Q: The target is an ATP-cone domain-containing protein from the Microgenomates group, possibly just one domain of it: MYKVQKKDGTQEDFDPNKILSGVKKAGGSEEDAQKVLSEIQAWLPTAAQNNVVKALDIRTKGLEVLEQVSPEVFTKFKSYEKPPTS

The starting binder is a nanobody of 123 residues: EVQLVESGGGLVQPGRSLTLSCAASGFTVSYRGMGWYRQAPGKQRELVAAIYASYTTYADSVKGRFTISRDNAKNSIYLQMNSLRPEDTALYYCAKLRLGSVNYYDVGSVDYWGQGTQVTVSS

Modelled complex:
């Protein structure tokens, strides 16, 4: 099972519901949220190292998907969560 | 409209260094796969280096000598080329990679190409 390494170094289990809820909070439909989740899950096996993936890399994947499929949701999602410094 | 503008190429002697730059517009480089590819005379275009999120990929022939990097504030990527060899002579292309691409060695992974910048390594 995949673990997510957060910016502060702590780890938690990968939780699909956090992806779904984040997209919906940004104004995405259930279809948008499922598309983002599907792309992230398909990518995880290639991205994870020892079943660990950085939270910031997951965010990057979500934004990549959203920019292509729903620019309005992309813009709101980008502003909703604070990016890391720089 | 997507645009990729390469710069920094030139004629250099073996063993020297060059830095290539690619300024992007029409999309955000920080959330996309980006790469450098090159095409030597009479050869097919090949991967040099790619960057996506925190991941980088290098062709075996350039590992340890070339470094890809990204400056999100300038919406740009760079290729630092050290210890240049005559076989590095090629037209170098900046590339934006397609969503869902996993094999960056395949040029079919490229969505948009720049016009290229020439690097010539000769005595």
């Amino acid at each position: 099972m995949y673990k997510v390494q957060k910016k502060d170094g702590t780890q938690e289990d990968f939780d699909p519901n956090k992806i779904l809820s984040g997209v919906k909070k940004a104004g995405g439909s259930e279809e948008d949220a499922q598309k983002v989740l599907s792309e992230i899950q398909a990518w995880l096996p290639t991205a994870a190292q020892n079943n660990v993936v950085k939270a910031l890399d997951i965010r990057t994947k979500g934004l990549e998907v959203l920019e292509q499929v729903s620019p309005e949701v992309f813009t709101k999602f980008k502003s909703y969560e604070k990016p890391p410094t720089s | 409209e997507v645009q990729l503008v390469e710069s920094g190429g030139g004629l250099v002697q073996p063993g020297r260094s060059l830095t290539l730059s690619c300024a992007a517009s029409g999309f955000t480089v920080s959330y996309r796969g980006m790469g450098w590819y090159r095409q030597a005379p009479g050869k097919q275009r090949e991967l040099v280096a790619a960057i996506y999120a925190s991941y980088t990929t290098y062709a075996d022939s350039v590992k340890g000598r070339f470094t890809i990097s990204r400056d999100n504030a300038k919406n740009s990527i760079y290729l630092q080329m050290n210890s240049l060899r005559p076989e590095d002579t090629a037209l170098y292309y900046c590339a934006k990679l397609r969503l869902g691409s996993v094999n960056y060695y395949d040029v079919g992974s490229v969505d948009y190409w720049g016009q290229g910048t020439q690097v010539t390594v000769s005595s």

How does it sit on the target?

A: All structures and binding outcomes here are computed predictions, with nothing measured in a lab. Numbering runs sequentially along each chain, without an antibody scheme.

The nanobody covers a mostly helical surface. In CDR1, Y31 lies against target T60, L63, F74 and K78, while R32 rests on target E64, forms a salt bridge with E67 and hydrogen-bonds to Q68. In CDR2, Y52 meets target W43, T60, K61 and E64, with a hydrogen bond to E64, and binder A53, S54 and Y55 gather around target D57. In CDR3, L99 leans on target E64, V65 and Q68. This design is the first baseline, and any mutant that improves on the baseline replaces it.

Q: Would you expect Y52L to loosen this binder's hold on the target?

A: Yes, the predicted hold loosens sharply. Tyrosine spreads its ring against target W43, T60, K61 and E64, whereas the leucine mutant has no reliable placement. A smaller, branched side chain probably cannot cover the same surface.

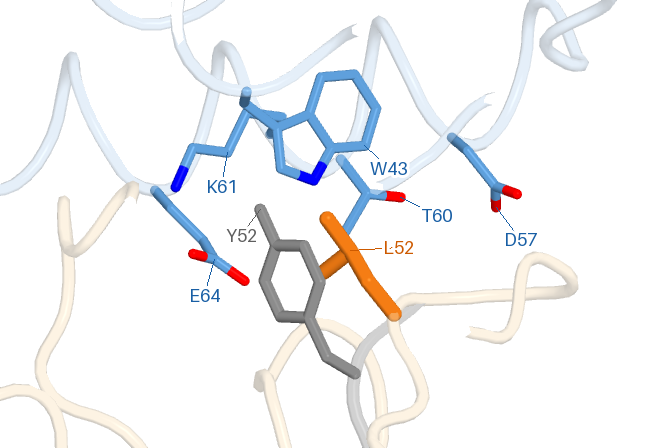
Y52L beside target W43, T60, K61 and E64, with the old side chain gray, the new one orange and target residues blue. In every panel, a dashed line is a polar contact in that particular model; the discussion ignores those that don't recur across predictions.

Q: Does the Y55T mutant enhance binding?

A: No, it greatly reduces predicted binding. Binder Y55 lies against target A47 and D57, hydrogen-bonding to D57 and the A47 backbone. Threonine also has a hydroxyl but is probably too short to span that gap, and no dependable complex emerges.

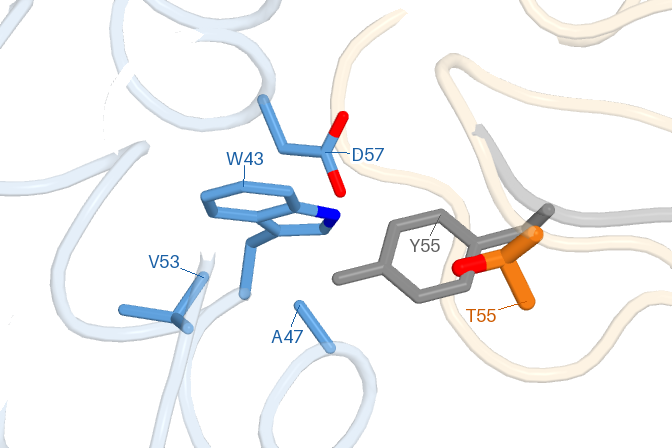
Y55T among target W43, A47, V53 and D57.

Q: Does the Y52I mutant still hold onto the target as well as before?

A: No, it is predicted to hold on far less well, and its position becomes uncertain. Like leucine, isoleucine is hydrophobic but offers no flat ring to the patch around target W43, which suggests that hydrophobicity alone is insufficient.

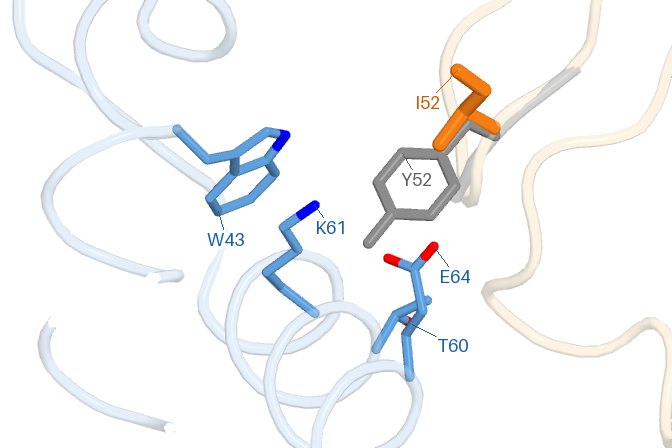
Y52I laid onto the earlier design's pose, with target W43, T60, K61 and E64.

Q: Would Y52F strengthen how the binder grips the target?

A: Yes, it strengthens the modelled grip, and F52 enters the baseline. Phenylalanine keeps the contacts with target W43, T60, K61 and E64 while giving up the hydrogen bond to E64. That bond may not repay the cost of taking the hydroxyl out of water.

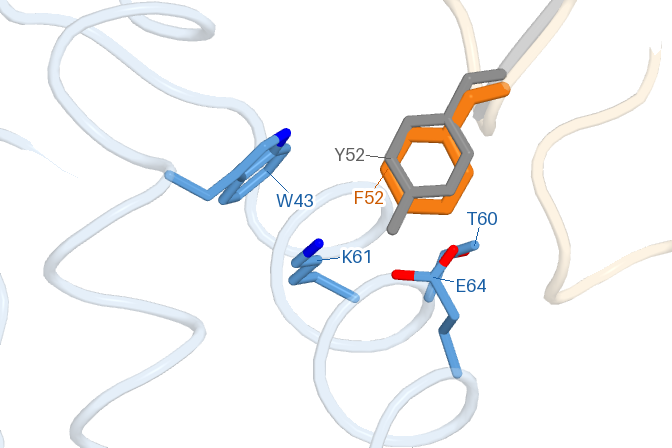
Y52F against target W43, T60, K61 and E64.

Q: Would you expect G100E, in CDR3, to loosen the hold?

A: Yes, it loosens in the prediction. Glycine only grazes target E39 and K61, and glutamate finds no lasting partner. Elsewhere, a backbone hydrogen bond from binder T28 to target E67 disappears. An acid near E39 may repel it and nudge the binder aside.

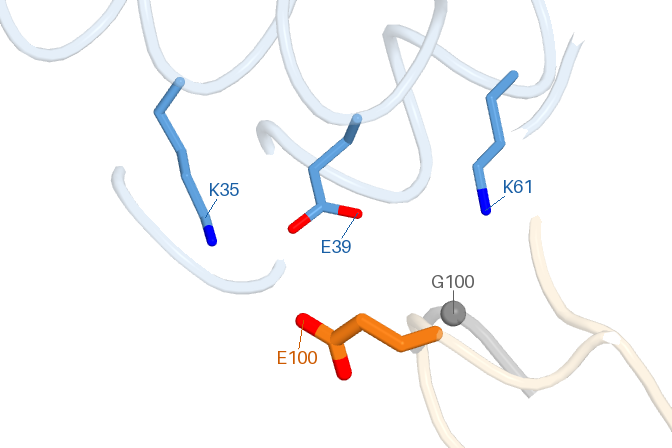
G100E near target K35, E39 and K61.

Q: Does the A53N change enhance binding?

A: No, computed binding falls steeply. The binder's alanine fits its methyl group against target D57 and T60, while the asparagine mutant cannot be placed with confidence. There is probably little room for a larger, polar group.

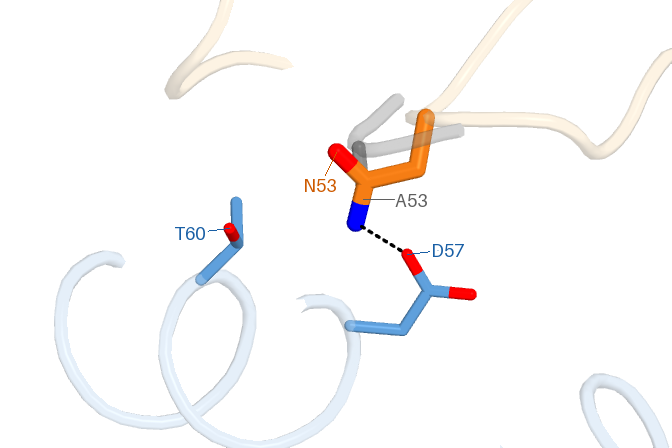
A53N next to target D57 and T60.

Q: Does the S54R mutant hold on as well as the baseline?

A: No, its expected hold is much weaker. Binder S54 hydrogen-bonds to target D57 through both backbone and side chain, and with arginine no clear arrangement appears. A positive charge might seem suited to aspartate, but the long side chain probably disrupts this close fit.

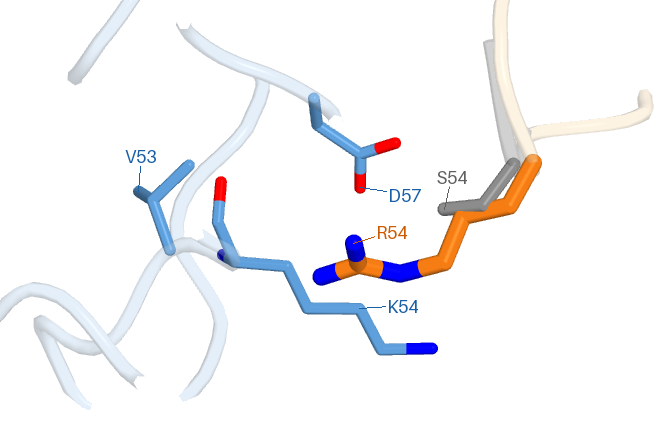
S54R overlaid on the earlier design's pose, with target V53, K54 and D57.

Q: Would F52H strengthen the grip?

A: No, it weakens the predicted grip severely, leaving the binder without a settled position. Histidine keeps a ring, but a smaller and more polar one, likely a poor substitute against target W43 and the carbon-rich parts of T60, K61 and E64.

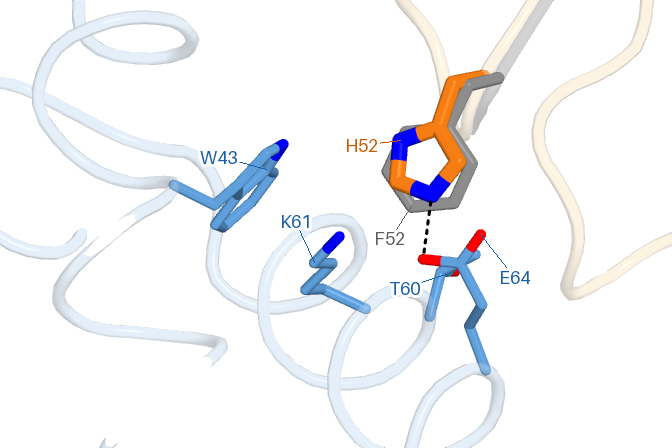
F52H facing target W43, T60, K61 and E64.

Q: Would you expect Y31D to loosen the hold?

A: Yes, the modelled hold loosens greatly. Binder Y31 covers target T60, L63, F74 and K78, and the aspartate mutant gives no trustworthy complex. A short, charged side chain presumably cannot replace a ring beside leucine and phenylalanine, even with a lysine nearby.

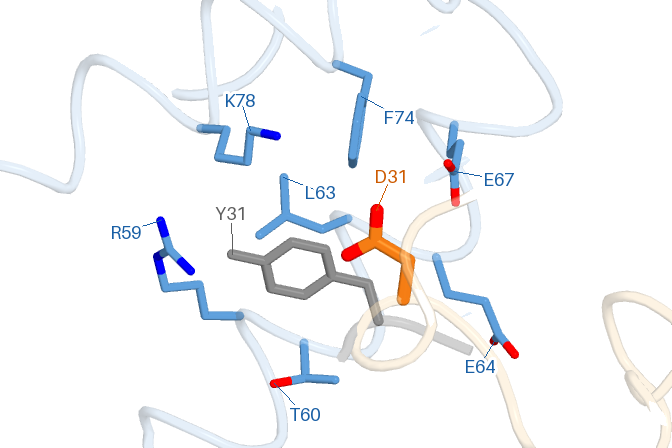
Y31D laid onto the earlier design's pose, near target T60, L63, F74 and K78.

Q: Does the neighbouring change, S30M, enhance binding?

A: Yes, it enhances predicted binding, so the baseline now carries M30 with F52. Serine and methionine both merely brush target T60, so the contacts do not explain the gain.

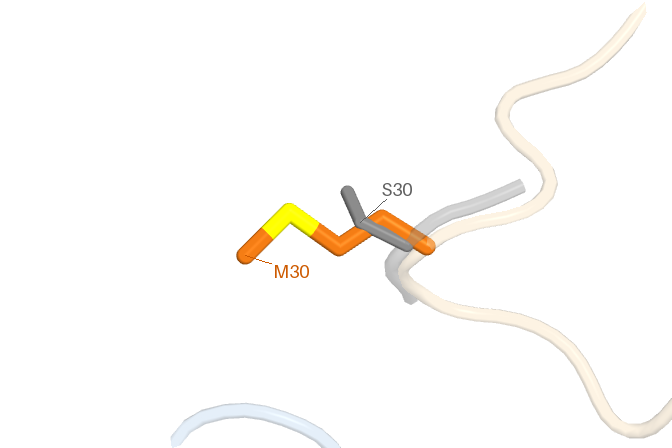
S30M, with no target residue close enough to be drawn.

Q: Does the L99D mutant still hold on as well?

A: No, it is expected to hold on far less well. Binder L99 rests on target E64, V65 and Q68, while aspartate leaves the placement unresolved. It probably both sacrifices nonpolar contact and brings a negative charge too near E64.

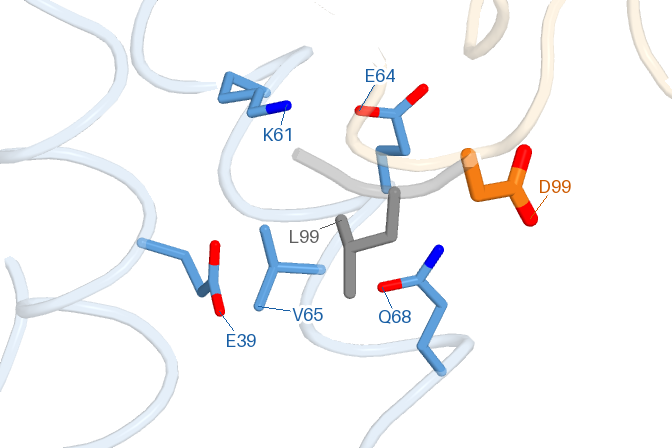
L99D beside target E39, E64, V65 and Q68.

Q: Would S54L strengthen the grip?

A: No, the computed grip is much weaker, with no convincing bound arrangement. Leucine lacks the hydroxyl that serine offers target D57, and its bulk, like arginine's, may also disturb the backbone hydrogen bond.

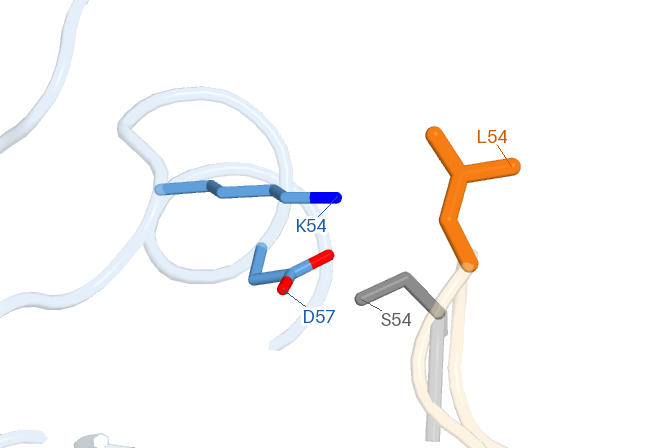
S54L near target K54 and D57.

Q: Would you expect F52L to loosen the hold of this baseline?

A: Yes, the predicted hold loosens drastically. The ring's contacts with target W43, T60, K61 and E64 give way to an uncertain placement. Leucine fares poorly whether it replaces tyrosine or phenylalanine, again pointing to a need for a broad aromatic face.

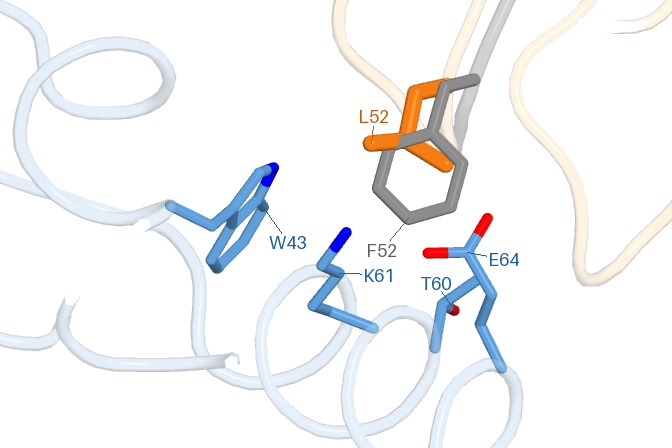
F52L among target W43, T60, K61 and E64.

Q: Does the Y55R mutant enhance binding?

A: No, it sharply reduces modelled binding. In this baseline, binder Y55 lies against target W43, A47 and D57. Arginine keeps the hydrogen bond to the A47 backbone but trades that packing for contact and a hydrogen bond with target Q49.

Elsewhere, binder R32 regains a salt bridge to target E67 that the baseline lacks, while binder T28 loses its hydrogen bonds to E67 and binder V102 comes away from target T46. The new polar contacts apparently cannot make up for the losses.

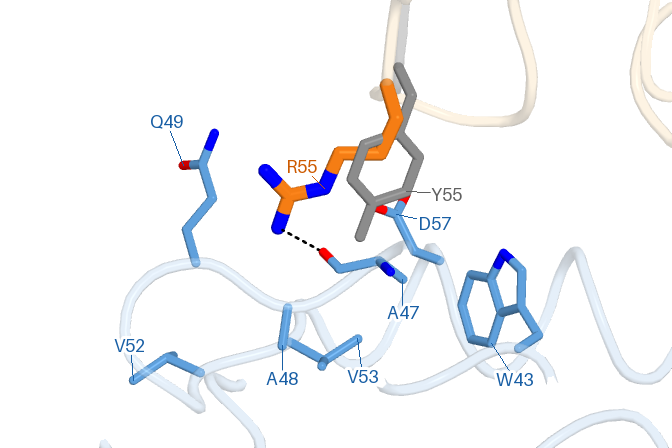
Y55R with target W43, A47, Q49 and D57.

Q: Does the V102L mutant hold on as well as before?

A: Yes, about as well in the prediction, and the baseline keeps valine. This CDR3 valine sits against target T46, which leucine only skims. That suggests a snug contact here is not essential.

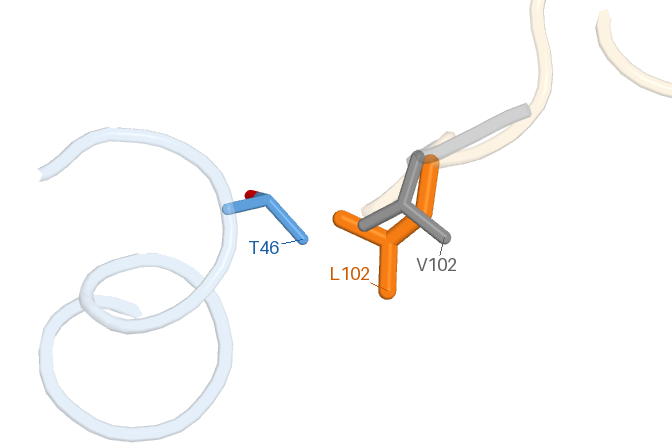
V102L next to target T46.

Q: Would S54D strengthen the grip?

A: No, it weakens the expected grip greatly, and no reliable complex results. Serine can donate a side-chain hydrogen bond to target D57, whereas a charged aspartate cannot and probably repels it.

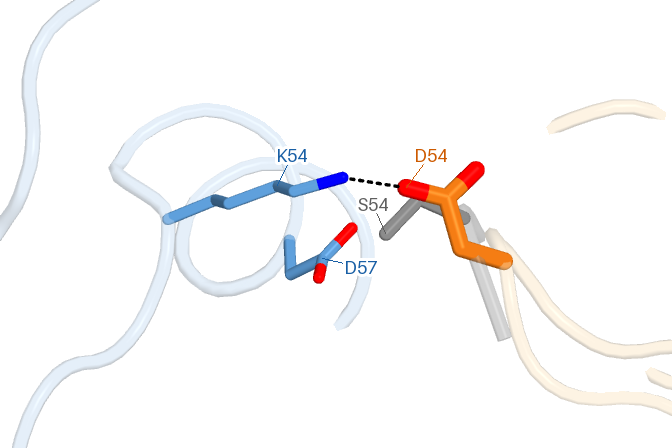
S54D beside target K54 and D57.

Q: Would you expect Y31H to loosen the hold?

A: Yes, the computed hold is far looser, and where the binder sits becomes unclear. Histidine probably offers too little nonpolar surface to replace tyrosine against target T60, L63, F74 and K78. As at binder position 52, simply having a ring seems insufficient.

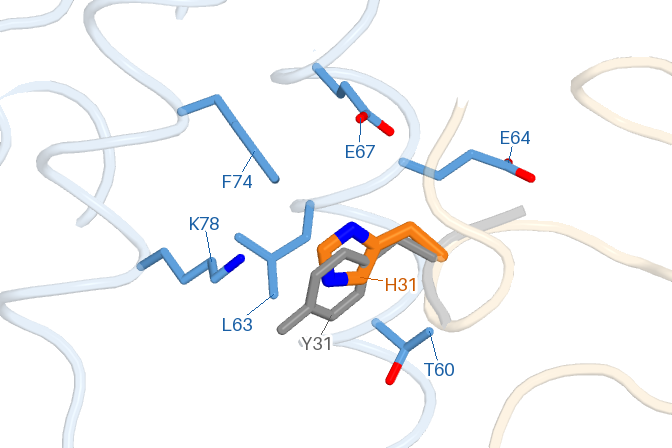
Y31H facing target T60, L63, F74 and K78.

Q: Does F52Y, restoring the starting residue, enhance binding now that M30 is present?

A: No, it reduces predicted binding. Tyrosine touches the same target residues and restores the hydrogen bond to E64. Binder M30 also gains contact with target P84, and binder R32 a salt bridge with E64, but binder Y55 loses contact with target W43. The hydroxyl may shift the loop unfavorably, and added contacts need not mean a better interface.

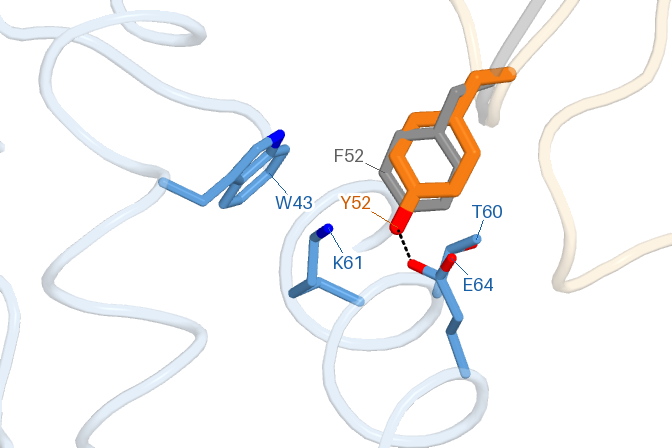
F52Y against target W43, T60, K61 and E64.

Q: Does the R32N mutant still hold on as well?

A: Yes, and it is predicted to hold even better, so N32 joins the baseline. Arginine rests on target E64 and hydrogen-bonds to Q68, while asparagine hydrogen-bonds to E67 instead. A shorter, less flexible side chain may be easier to fix in place against this helix, even though it gives up a positive charge near acidic residues.

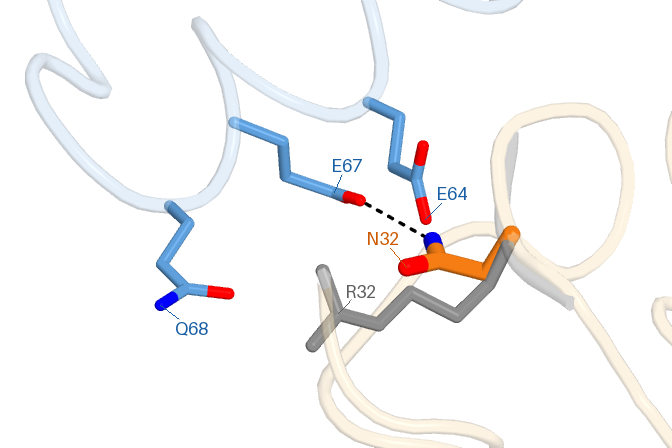
R32N near target E64, E67 and Q68.

Q: Which design comes out best overall?

A: The one combining S30M, R32N and Y52F, which has a confidently modelled interface and far better predicted binding than the start: EVQLVESGGGLVQPGRSLTLSCAASGFTVMYNGMGWYRQAPGKQRELVAAIFASYTTYADSVKGRFTISRDNAKNSIYLQMNSLRPEDTALYYCAKLRLGSVNYYDVGSVDYWGQGTQVTVSS

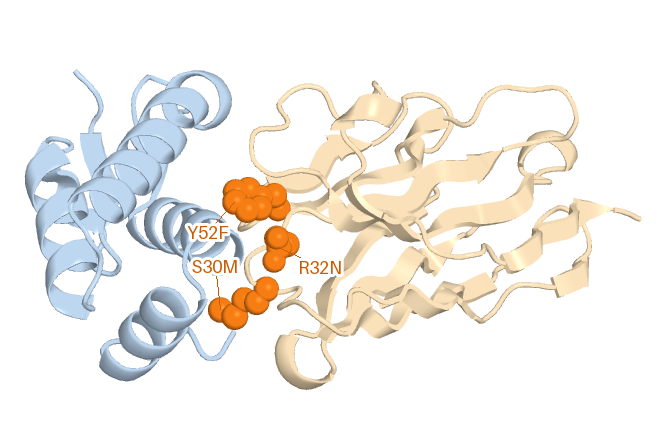
The whole final complex, with the target pale blue, the binder pale orange and the side chains that differ from the start as orange spheres.

Q: What does this target want from a binder?

A: The predictions favor aromatic side chains at binder positions 31, 52 and 55. Y31 covers target T60, L63, F74 and K78, while F52 fits against target W43, T60, K61 and E64, where it outdoes tyrosine. Y55 lies on target W43, A47 and D57 and hydrogen-bonds to the A47 backbone.

Around target D57, they favor small binder residues: alanine at 53 and a hydrogen-bonding serine at 54. Target E67 takes hydrogen bonds from the binder's neutral T28 and N32, and the binder's nonpolar L99 suits target E39, E64, V65 and Q68. Methionine is preferred to serine at binder position 30 for no evident reason, and 102 accepts valine or leucine.

The predictions argue against swapping the binder's rings for the aliphatic or more polar side chains tried, enlarging 53 or 54, or placing acids at 31, 54, 99 or 100. Nor do the target's acidic residues make arginine a good default, since neutral side chains are predicted to do better at binder positions 32, 54 and 55.